# Shaping a minibinder for a metal-sulfur cluster assembly factor

The target is a metal-sulfur cluster assembly factor from Sphingobacteriaceae.

Target sequence: MIAFDISNSSDGIKDKLITCLKTVIDPELFINIVDLGLVYAVKFDGKKMLISVQMTLSSKFCPMGDSIIIATKNSLERDFNNFKAEVNVVWEPEWNYKFISPEGLKILGE

The binder is an 82-residue miniprotein with a short N-terminal loop and two helices.

Starting sequence: QKDYDIADREILIRGLQKLIAGFKDTITVLEAFLKASSSKASRADLQSMIDALKRLIATHRGIIAEIERDQAKNRAREAANQ

Modelled complex:
């Protein structure tokens, strides 16, 4: 479950953030980063025009980690006009397969 | 034992095994390109891709092993409760 810290904004921002983040696909498991359970926190400040994402990777030695970070930043900045996005990789809690959502499990089983 | 049941874990294991098989097939293709390449730069890039895919396989096998350990713990807990 993603922890949201939303300030200086309307009520619809949470859903827009989720929809935007769901466009980013993990290239290791081919599931979006939300349903894979990689996104831990999102801070949105409408006054500062800043989005900060805390997320993890499915392993510490992920060779495509930089591309996920860049894709996340670009996706947010594309959908939120004039915002700057920061993506911070965190390792606590360590990602676990149980973080995969029911929708993520359904996608993987296809 | 409340968020993931046995069937969910089996779906996950099968999905991960399918991904591993695809990575192995890709390595086979890349090894053929490596054999055909005469450029040092191209060979280094191909080898780096192969090495990355091998690490992906190891990572996915690690997740399967974690799931299997969780299954064994659940079976042991169920047996102790009988």
């Amino acid at each position: 479950m993603i922890a949201f810290d939303i300030s200086n904004s309307s009520d619809g921002i949470k859903d827009k953030l989720i929809t935007c983040l769901k466009t980013v696909i993990d290239p290791e498991l081919f599931i979006n980063i939300v349903d894979l359970g990689l996104v831990y926190a999102v801070k949105f400040d409408g006054k500062k025009m800043l989005i900060s994402v805390q997320m993890t990777l499915s392993s510490k030695f992920c060779p495509m980690g930089d591309s996920i970070i860049i894709a996340t930043k670009n996706s947010l900045e594309r959908d939120f006009n004039n915002f700057k996005a920061e993506v911070n990789v965190v390792w606590e809690p360590e990602w676990n397969y149980k973080f995969i959502s029911p929708e993520g499990l359904k996608i993987l089983g296809e | 034992q409340k968020d993931y049941d046995i069937a969910d874990r089996e779906i996950l294991i099968r999905g991960l095994q399918k991904l591993i098989a695809g990575f192995k097939d890709t390595i086979t293709v890349l090894e053929a390109f490596l054999k055909a390449s005469s450029s040092k730069a191209s060979r280094a890039d191909l080898q780096s891709m192969i090495d990355a895919l091998k690490r992906l396989i190891a990572t996915h096998r690690g997740i399967i092993a974690e799931i299997e350990r969780d299954q064994a713990k659940n079976r042991a807990r169920e047996a102790a409760n009988q």

The site on the target combines loops around Glu28–Phe30 and Ser59–Met64 with a partly helical stretch from Trp95 to Glu110. All structures and effects of edits described here are computed, not measured. Each mutant is made from the best design so far, called the parent, and compared with it.

## 1. What does I67G do to the complex?

It is predicted to destabilize the complex severely. Ile67, in the binder's second helix, rests against the target's Tyr97, whereas the mutant cannot be placed reliably on the target. Glycine offers the ring no side chain and tends to loosen helices, and either could explain the loss. The starting design remains the parent.

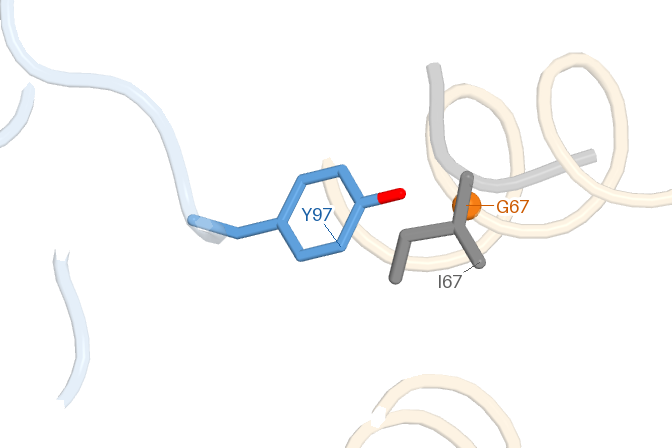
I67G beside the target's Tyr97, with the old side chain in gray, the new residue in orange and the target in blue. The close-ups each come from a single predicted structure, whose polar contacts are dashed; some don't hold up in repeat predictions, and the text doesn't count them.

## 2. How does K2Y compare with the parent?

Predicted binding is greatly improved. Lys2, in the binder's N-terminal loop, has no lasting contact with the target. Tyr2 lies against the target's Phe99, Ile100, Ser101 and Pro102, and its backbone hydrogen-bonds to that of Lys98. The broad ring probably helps anchor the loop.

Elsewhere, binder Leu16 meets target Leu108, while binder Tyr4 loses its contact with target Lys98 and its hydrogen bond to the Tyr97 backbone. K2Y is carried forward.

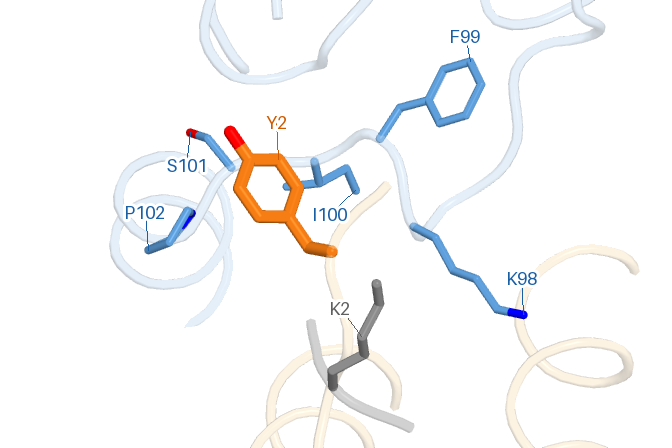
K2Y with target residues Lys98 to Pro102, the old binder laid onto the new pose.

## 3. What happens with I67R?

This mutant is predicted to bind far worse. The parent's Ile67 contacts target Tyr97, but with arginine no dependable arrangement of the complex emerges. Arginine suits helices well, so its length and charge are the likelier problems beside the ring. The edit is dropped.

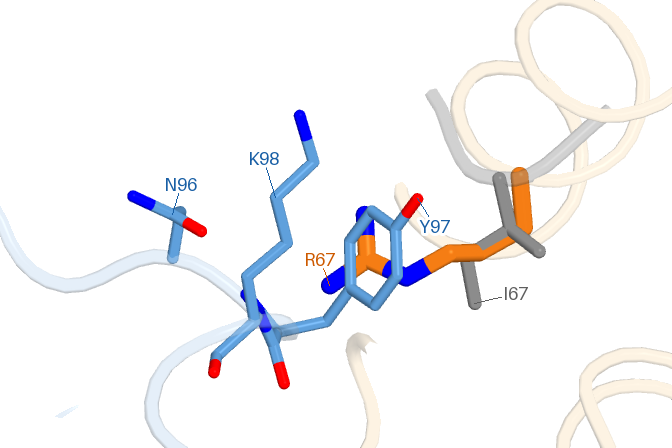
I67R laid onto the parent's pose, near the target's Asn96, Tyr97 and Lys98.

## 4. What is the effect of E66D?

Predicted binding is essentially unchanged. Glu66, on the binder's second helix, leans on target Tyr97, which the shorter aspartate only grazes. Binder Gln1 meanwhile picks up a contact with target Lys98. The packing at position 66 seems to matter little, and the parent stays.

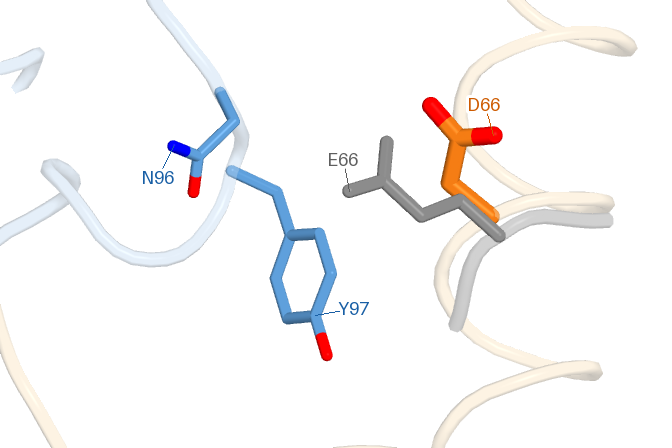
E66D beside the target's Asn96 and Tyr97.

## 5. How does H60M fare?

The result is a large predicted loss. His60, on the binder's second helix, hydrogen-bonds to the backbone of target Glu28 and sits against Glu28 and Leu29. Methionine hardly reaches either residue and cannot replace the bond, which suggests that this loop needs a well-placed polar partner.

New contacts from binder Gln1 to target Lys98, and from binder Tyr4 to target Ser101 and Leu105, do not compensate. His60 stays.

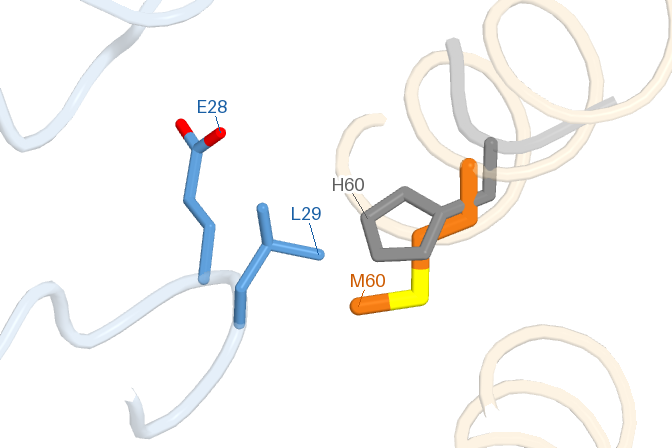
H60M beside the target's Glu28 and Leu29.

## 6. What does I67A do to the complex?

It is predicted to stabilize the complex strongly. Alanine still contacts target Tyr97, as isoleucine does. Binder Gln1 gains a hydrogen bond to target Asn96 and a contact with Lys98, and binder Tyr4 regains its bond to the target's Tyr97 backbone. The salt bridge between binder Asp70 and target Lys98 is lost.

Taken with glycine and arginine, this suggests that position 67 needs a small side chain that favors a helix. A methyl group may cover the ring while letting neighboring residues settle closer. I67A joins K2Y in the parent.

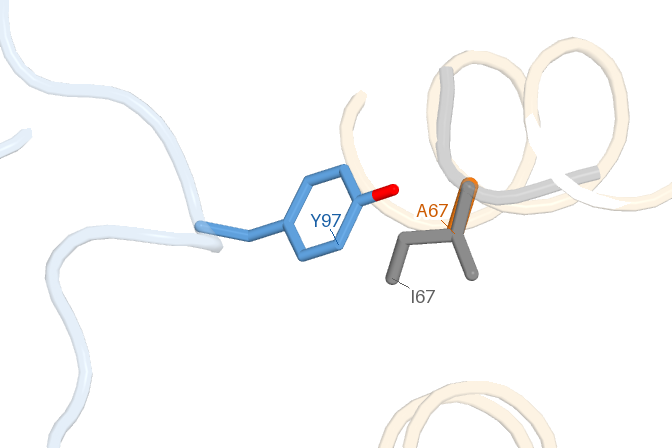
I67A beside the target's Tyr97.

## 7. How does Y2E compare with the parent?

Predicted binding is sharply reduced. In this parent, Tyr2 touches the target's Met1 and Phe99 through Pro102, and pairs backbone to backbone with Lys98. Glutamate holds none of these contacts steadily. Target Asn96 also trades its hydrogen bond with binder Gln1 for one with Glu66.

Lysine and glutamate both do poorly at position 2, pointing to a need for ring packing over charge of either sign. Tyr2 is retained.

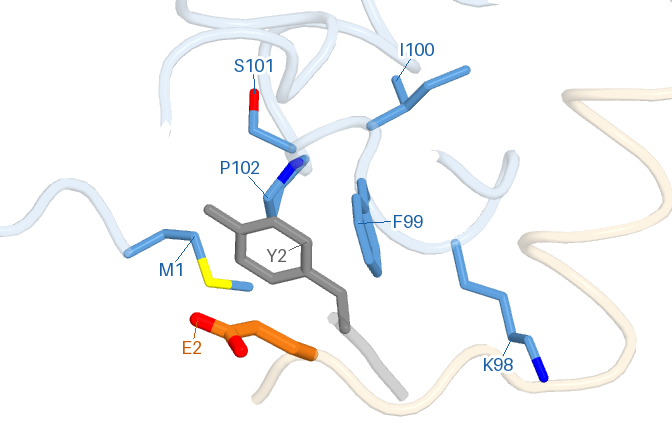
Y2E with the target's Met1 and Lys98 to Pro102.

## 8. What happens with D70I?

A large predicted loss follows. Asp70, on the binder's second helix, hydrogen-bonds to target Tyr97. An isoleucine side chain cannot do this, and the mutant's position on the target becomes uncertain. The tyrosine's hydroxyl probably needs a polar partner even though its ring accepts nonpolar neighbors. The parent keeps Asp70.

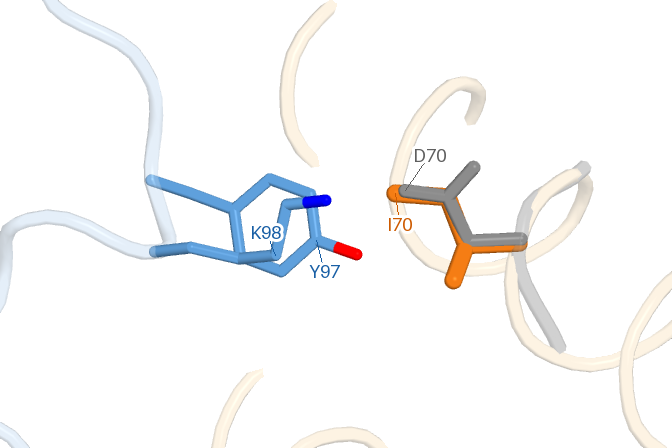
D70I laid onto the parent's pose, near the target's Tyr97 and Lys98.

## 9. What is the effect of L12Q?

The mutant is predicted to bind much worse. Leu12, on the binder's first helix, nestles among the target's Tyr97, Leu105 and Leu108. With glutamine, there is no trustworthy model of the complex. Burying a polar amide in this hydrophobic patch is probably costly, and the edit is set aside.

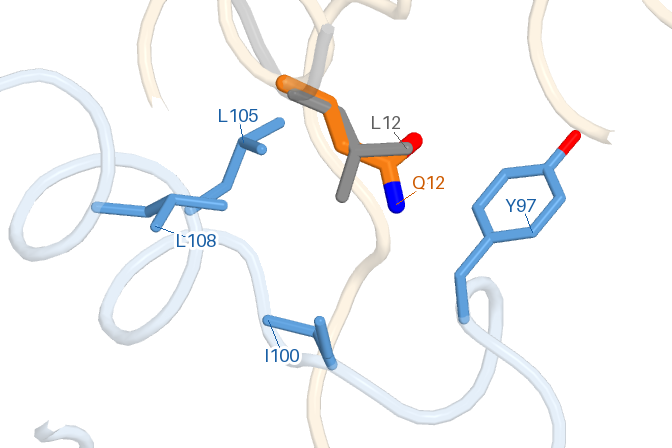
L12Q laid onto the parent's pose, among the target's Tyr97, Ile100, Leu105 and Leu108.

## 10. How does R9I+K18R+R55T+T59N fare?

Predicted binding is improved. On the binder's second helix, Arg55 has no regular partner, whereas Thr55 rests on the target's Phe61 and Pro63. Binder Thr59 only brushes target Glu28, while Asn59 lies against target Ser59 and hydrogen-bonds to it and to the Phe61 backbone. Binder Ala52 and Leu56 also reach target Pro63.

On the first helix, Ile9 gives up Arg9's hydrogen bond and most of its contact with target Tyr97, but removes a positive charge near target Lys98. That lysine's salt bridge with binder Asp70 returns. K18R moves a hydrogen bond from the backbone of target Glu110 to that of Leu108.

Wider loop coverage and less repulsion are plausible reasons, though no edit can be credited alone. All four are carried forward.

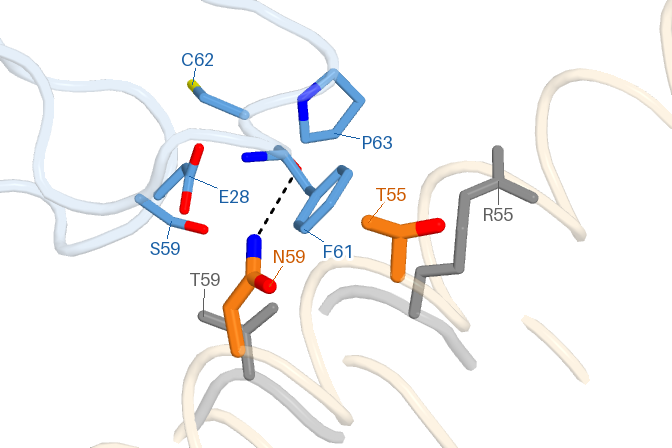
T59N and R55T with the target's Glu28, Ser59, Phe61, Cys62 and Pro63.

## 11. What does L16W do to the complex?

It is predicted to destabilize the complex greatly. Leu16, on the binder's first helix, touches target Leu108, and tryptophan reaches Tyr97 as well. Binder Asn59 and Ile63 gain contacts with target Glu28 and Leu29, respectively.

However, binder Tyr4 leaves target Tyr97 and Lys98 and bonds to the Ser101 backbone instead. The bulky indole may push the interface out of its preferred fit. Leu16 stays.

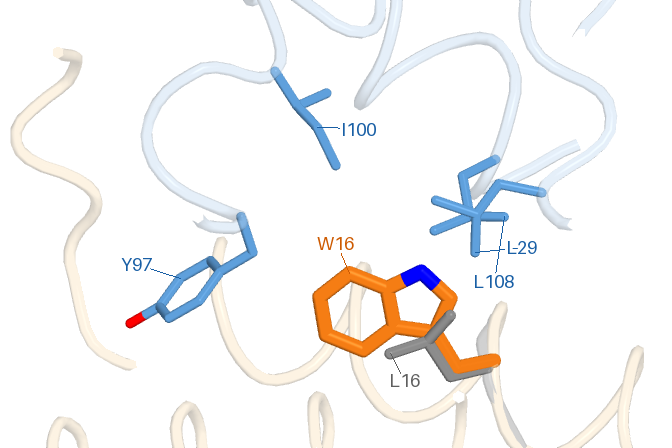
L16W among the target's Leu29, Tyr97, Ile100 and Leu108.

## 12. How does Q1E compare with the parent?

The two are predicted to bind about equally well. At the binder's N-terminus, glutamate matches glutamine's hydrogen bond to target Asn96 and its contacts with Lys98 and Phe99. The similar shape appears sufficient, with no evident benefit from the added charge. The parent keeps Gln1.

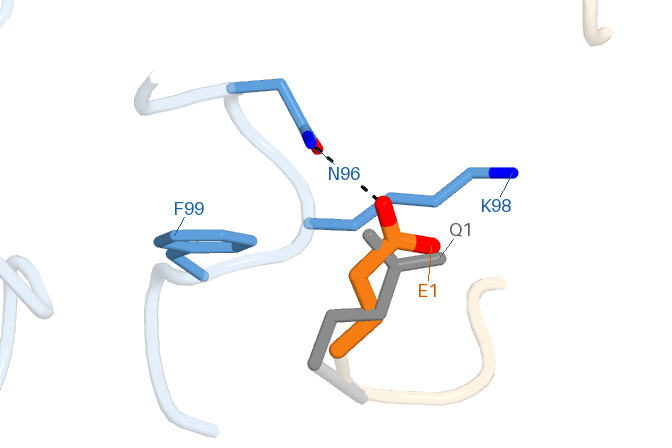
Q1E with the target's Asn96, Lys98 and Phe99.

## 13. What happens with Y2V+I11W+L12R+R18V?

Predicted binding falls steeply, and the mutant has no well-defined placement. In the parent, Tyr2 holds the target's Lys98–Pro102 stretch, Ile11 and Leu12 share target Leu105, Leu12 also meets target Tyr97, and Arg18 bonds to the target's Leu108 backbone.

Losing the ring at position 2 and putting a charge at position 12 are likely causes, given the earlier mutants, but the effects cannot be separated. None of these edits is kept.

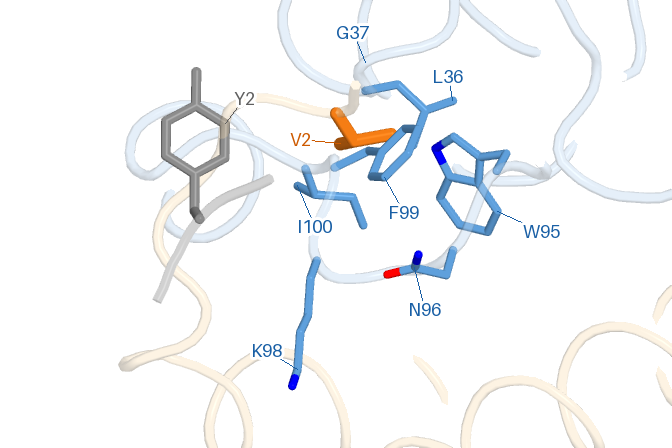
Y2V laid onto the parent's pose, with target residues including Trp95, Asn96, Lys98, Phe99 and Ile100.

## 14. What is the effect of L12M?

Predicted binding is reduced. Methionine keeps leucine's contacts with target Tyr97 and Leu105 and adds Ile100 and Leu108. Binder Asp70 now rests against target Tyr97, while binder Tyr4 leaves that residue and bonds to the target's Ser101 backbone.

Touching more residues need not mean a better fit. Staying hydrophobic seems less damaging than introducing glutamine, but leucine's compact, branched shape apparently suits the patch better. Leu12 remains.

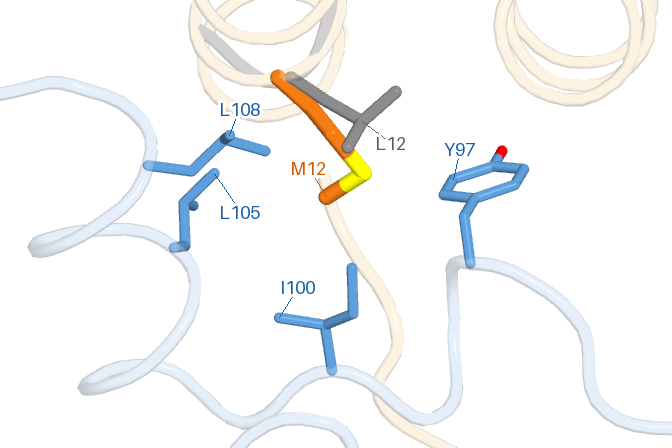
L12M among the target's Tyr97, Ile100, Leu105 and Leu108.

## 15. How does N59Y fare?

It is predicted to bind worse. Binder Asn59 hydrogen-bonds to target Ser59 and the Phe61 backbone. Tyrosine instead bonds to the side chain and backbone of target Ser58, lying against both serines.

Binder Ala52 and Thr55 lose target Pro63, and Thr55 also loses Phe61, although binder Asp70 gains packing with target Tyr97. The larger ring may hold the helix away from the target loop. Asn59 is retained.

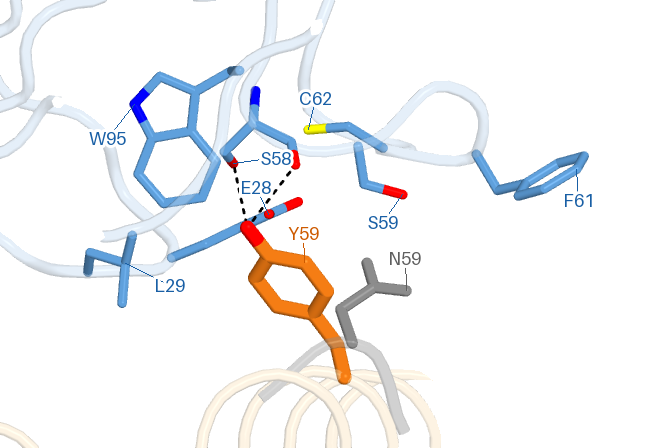
N59Y with target residues including Ser58, Ser59 and Phe61.

## 16. What does E66D do in the current parent?

Predicted binding stays about level. Aspartate again only skims target Tyr97, where glutamate makes fuller contact, and binder Asp70 now settles against that ring. The same result in two backgrounds suggests that either acidic residue serves. The parent is unchanged.

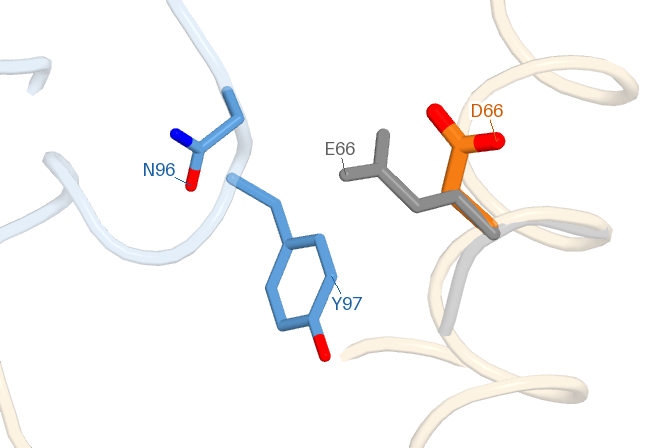
E66D near the target's Asn96 and Tyr97.

## 17. How does I11Q+D45S+E66D+A67G compare with the parent?

The combination gives a predicted loss. Binder Gln11 keeps isoleucine's contact with target Leu105, adds a hydrogen bond to its backbone and reaches Gly109. Binder position 45 has no consistent target contact before or after. Asp66 still meets target Tyr97, but Gly67 loses most of alanine's contact with it.

Binder Ile9 and Asp70 gain packing against that ring, while binder Tyr4 shifts from target Tyr97 and Lys98 to the Ser101 backbone. Glycine is a reasonable suspect given I67G, but this mutant does not isolate it. The parent stands.

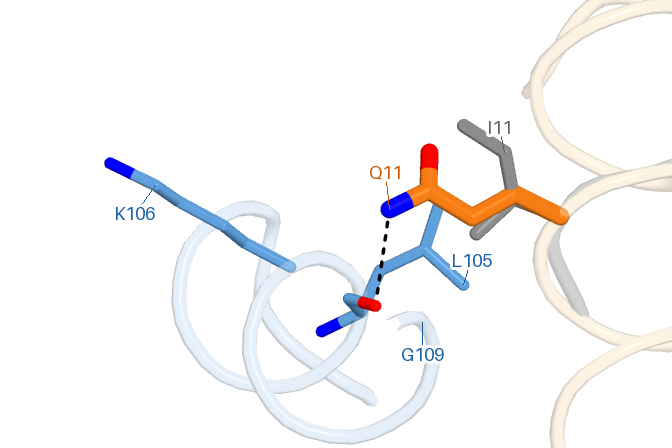
I11Q with the target's Leu105, Lys106 and Gly109.

## The best design and what the target wants

The best design carries K2Y+R9I+K18R+R55T+T59N+I67A. It has a confidently modelled interface and is predicted to bind far better than the start.

Final sequence: QYDYDIADIEILIRGLQRLIAGFKDTITVLEAFLKASSSKASRADLQSMIDALKTLIANHRGIIAEAERDQAKNRAREAANQ

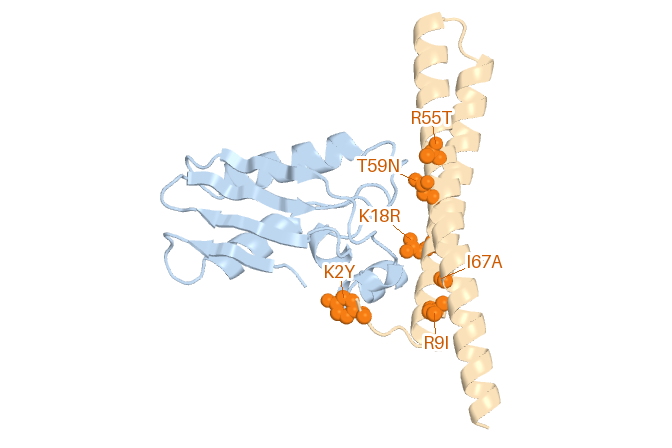
The final complex, with the target in pale blue, the binder in pale orange and side chains that differ from the start as orange spheres.

The predictions favor a close fit around the target's Tyr97: a small alanine at binder position 67, a hydrogen-bonding aspartate at 70, and a leucine at 12 that also covers target Leu105. Nearby, they favor leucine at 16 against target Leu108, and an aromatic tyrosine at 2 along the target's Phe99–Pro102 stretch.

At the target's loops, they favor polar side chains that reach the backbone, with binder His60 at target Glu28 and binder Asn59 at target Phe61. The binder's Ile9, Arg18 and Thr55 are supported only as part of a group. Position 1 tolerates glutamine or glutamate, and position 66 either acid.

The predictions argue against glycine or bulky residues at binder position 67, charge at 2, a polar residue at 12, and nonpolar replacements at 60 or 70. They also disfavor methionine at 12, tryptophan at 16 and tyrosine at 59, each of which makes new contacts while others are lost elsewhere in the interface.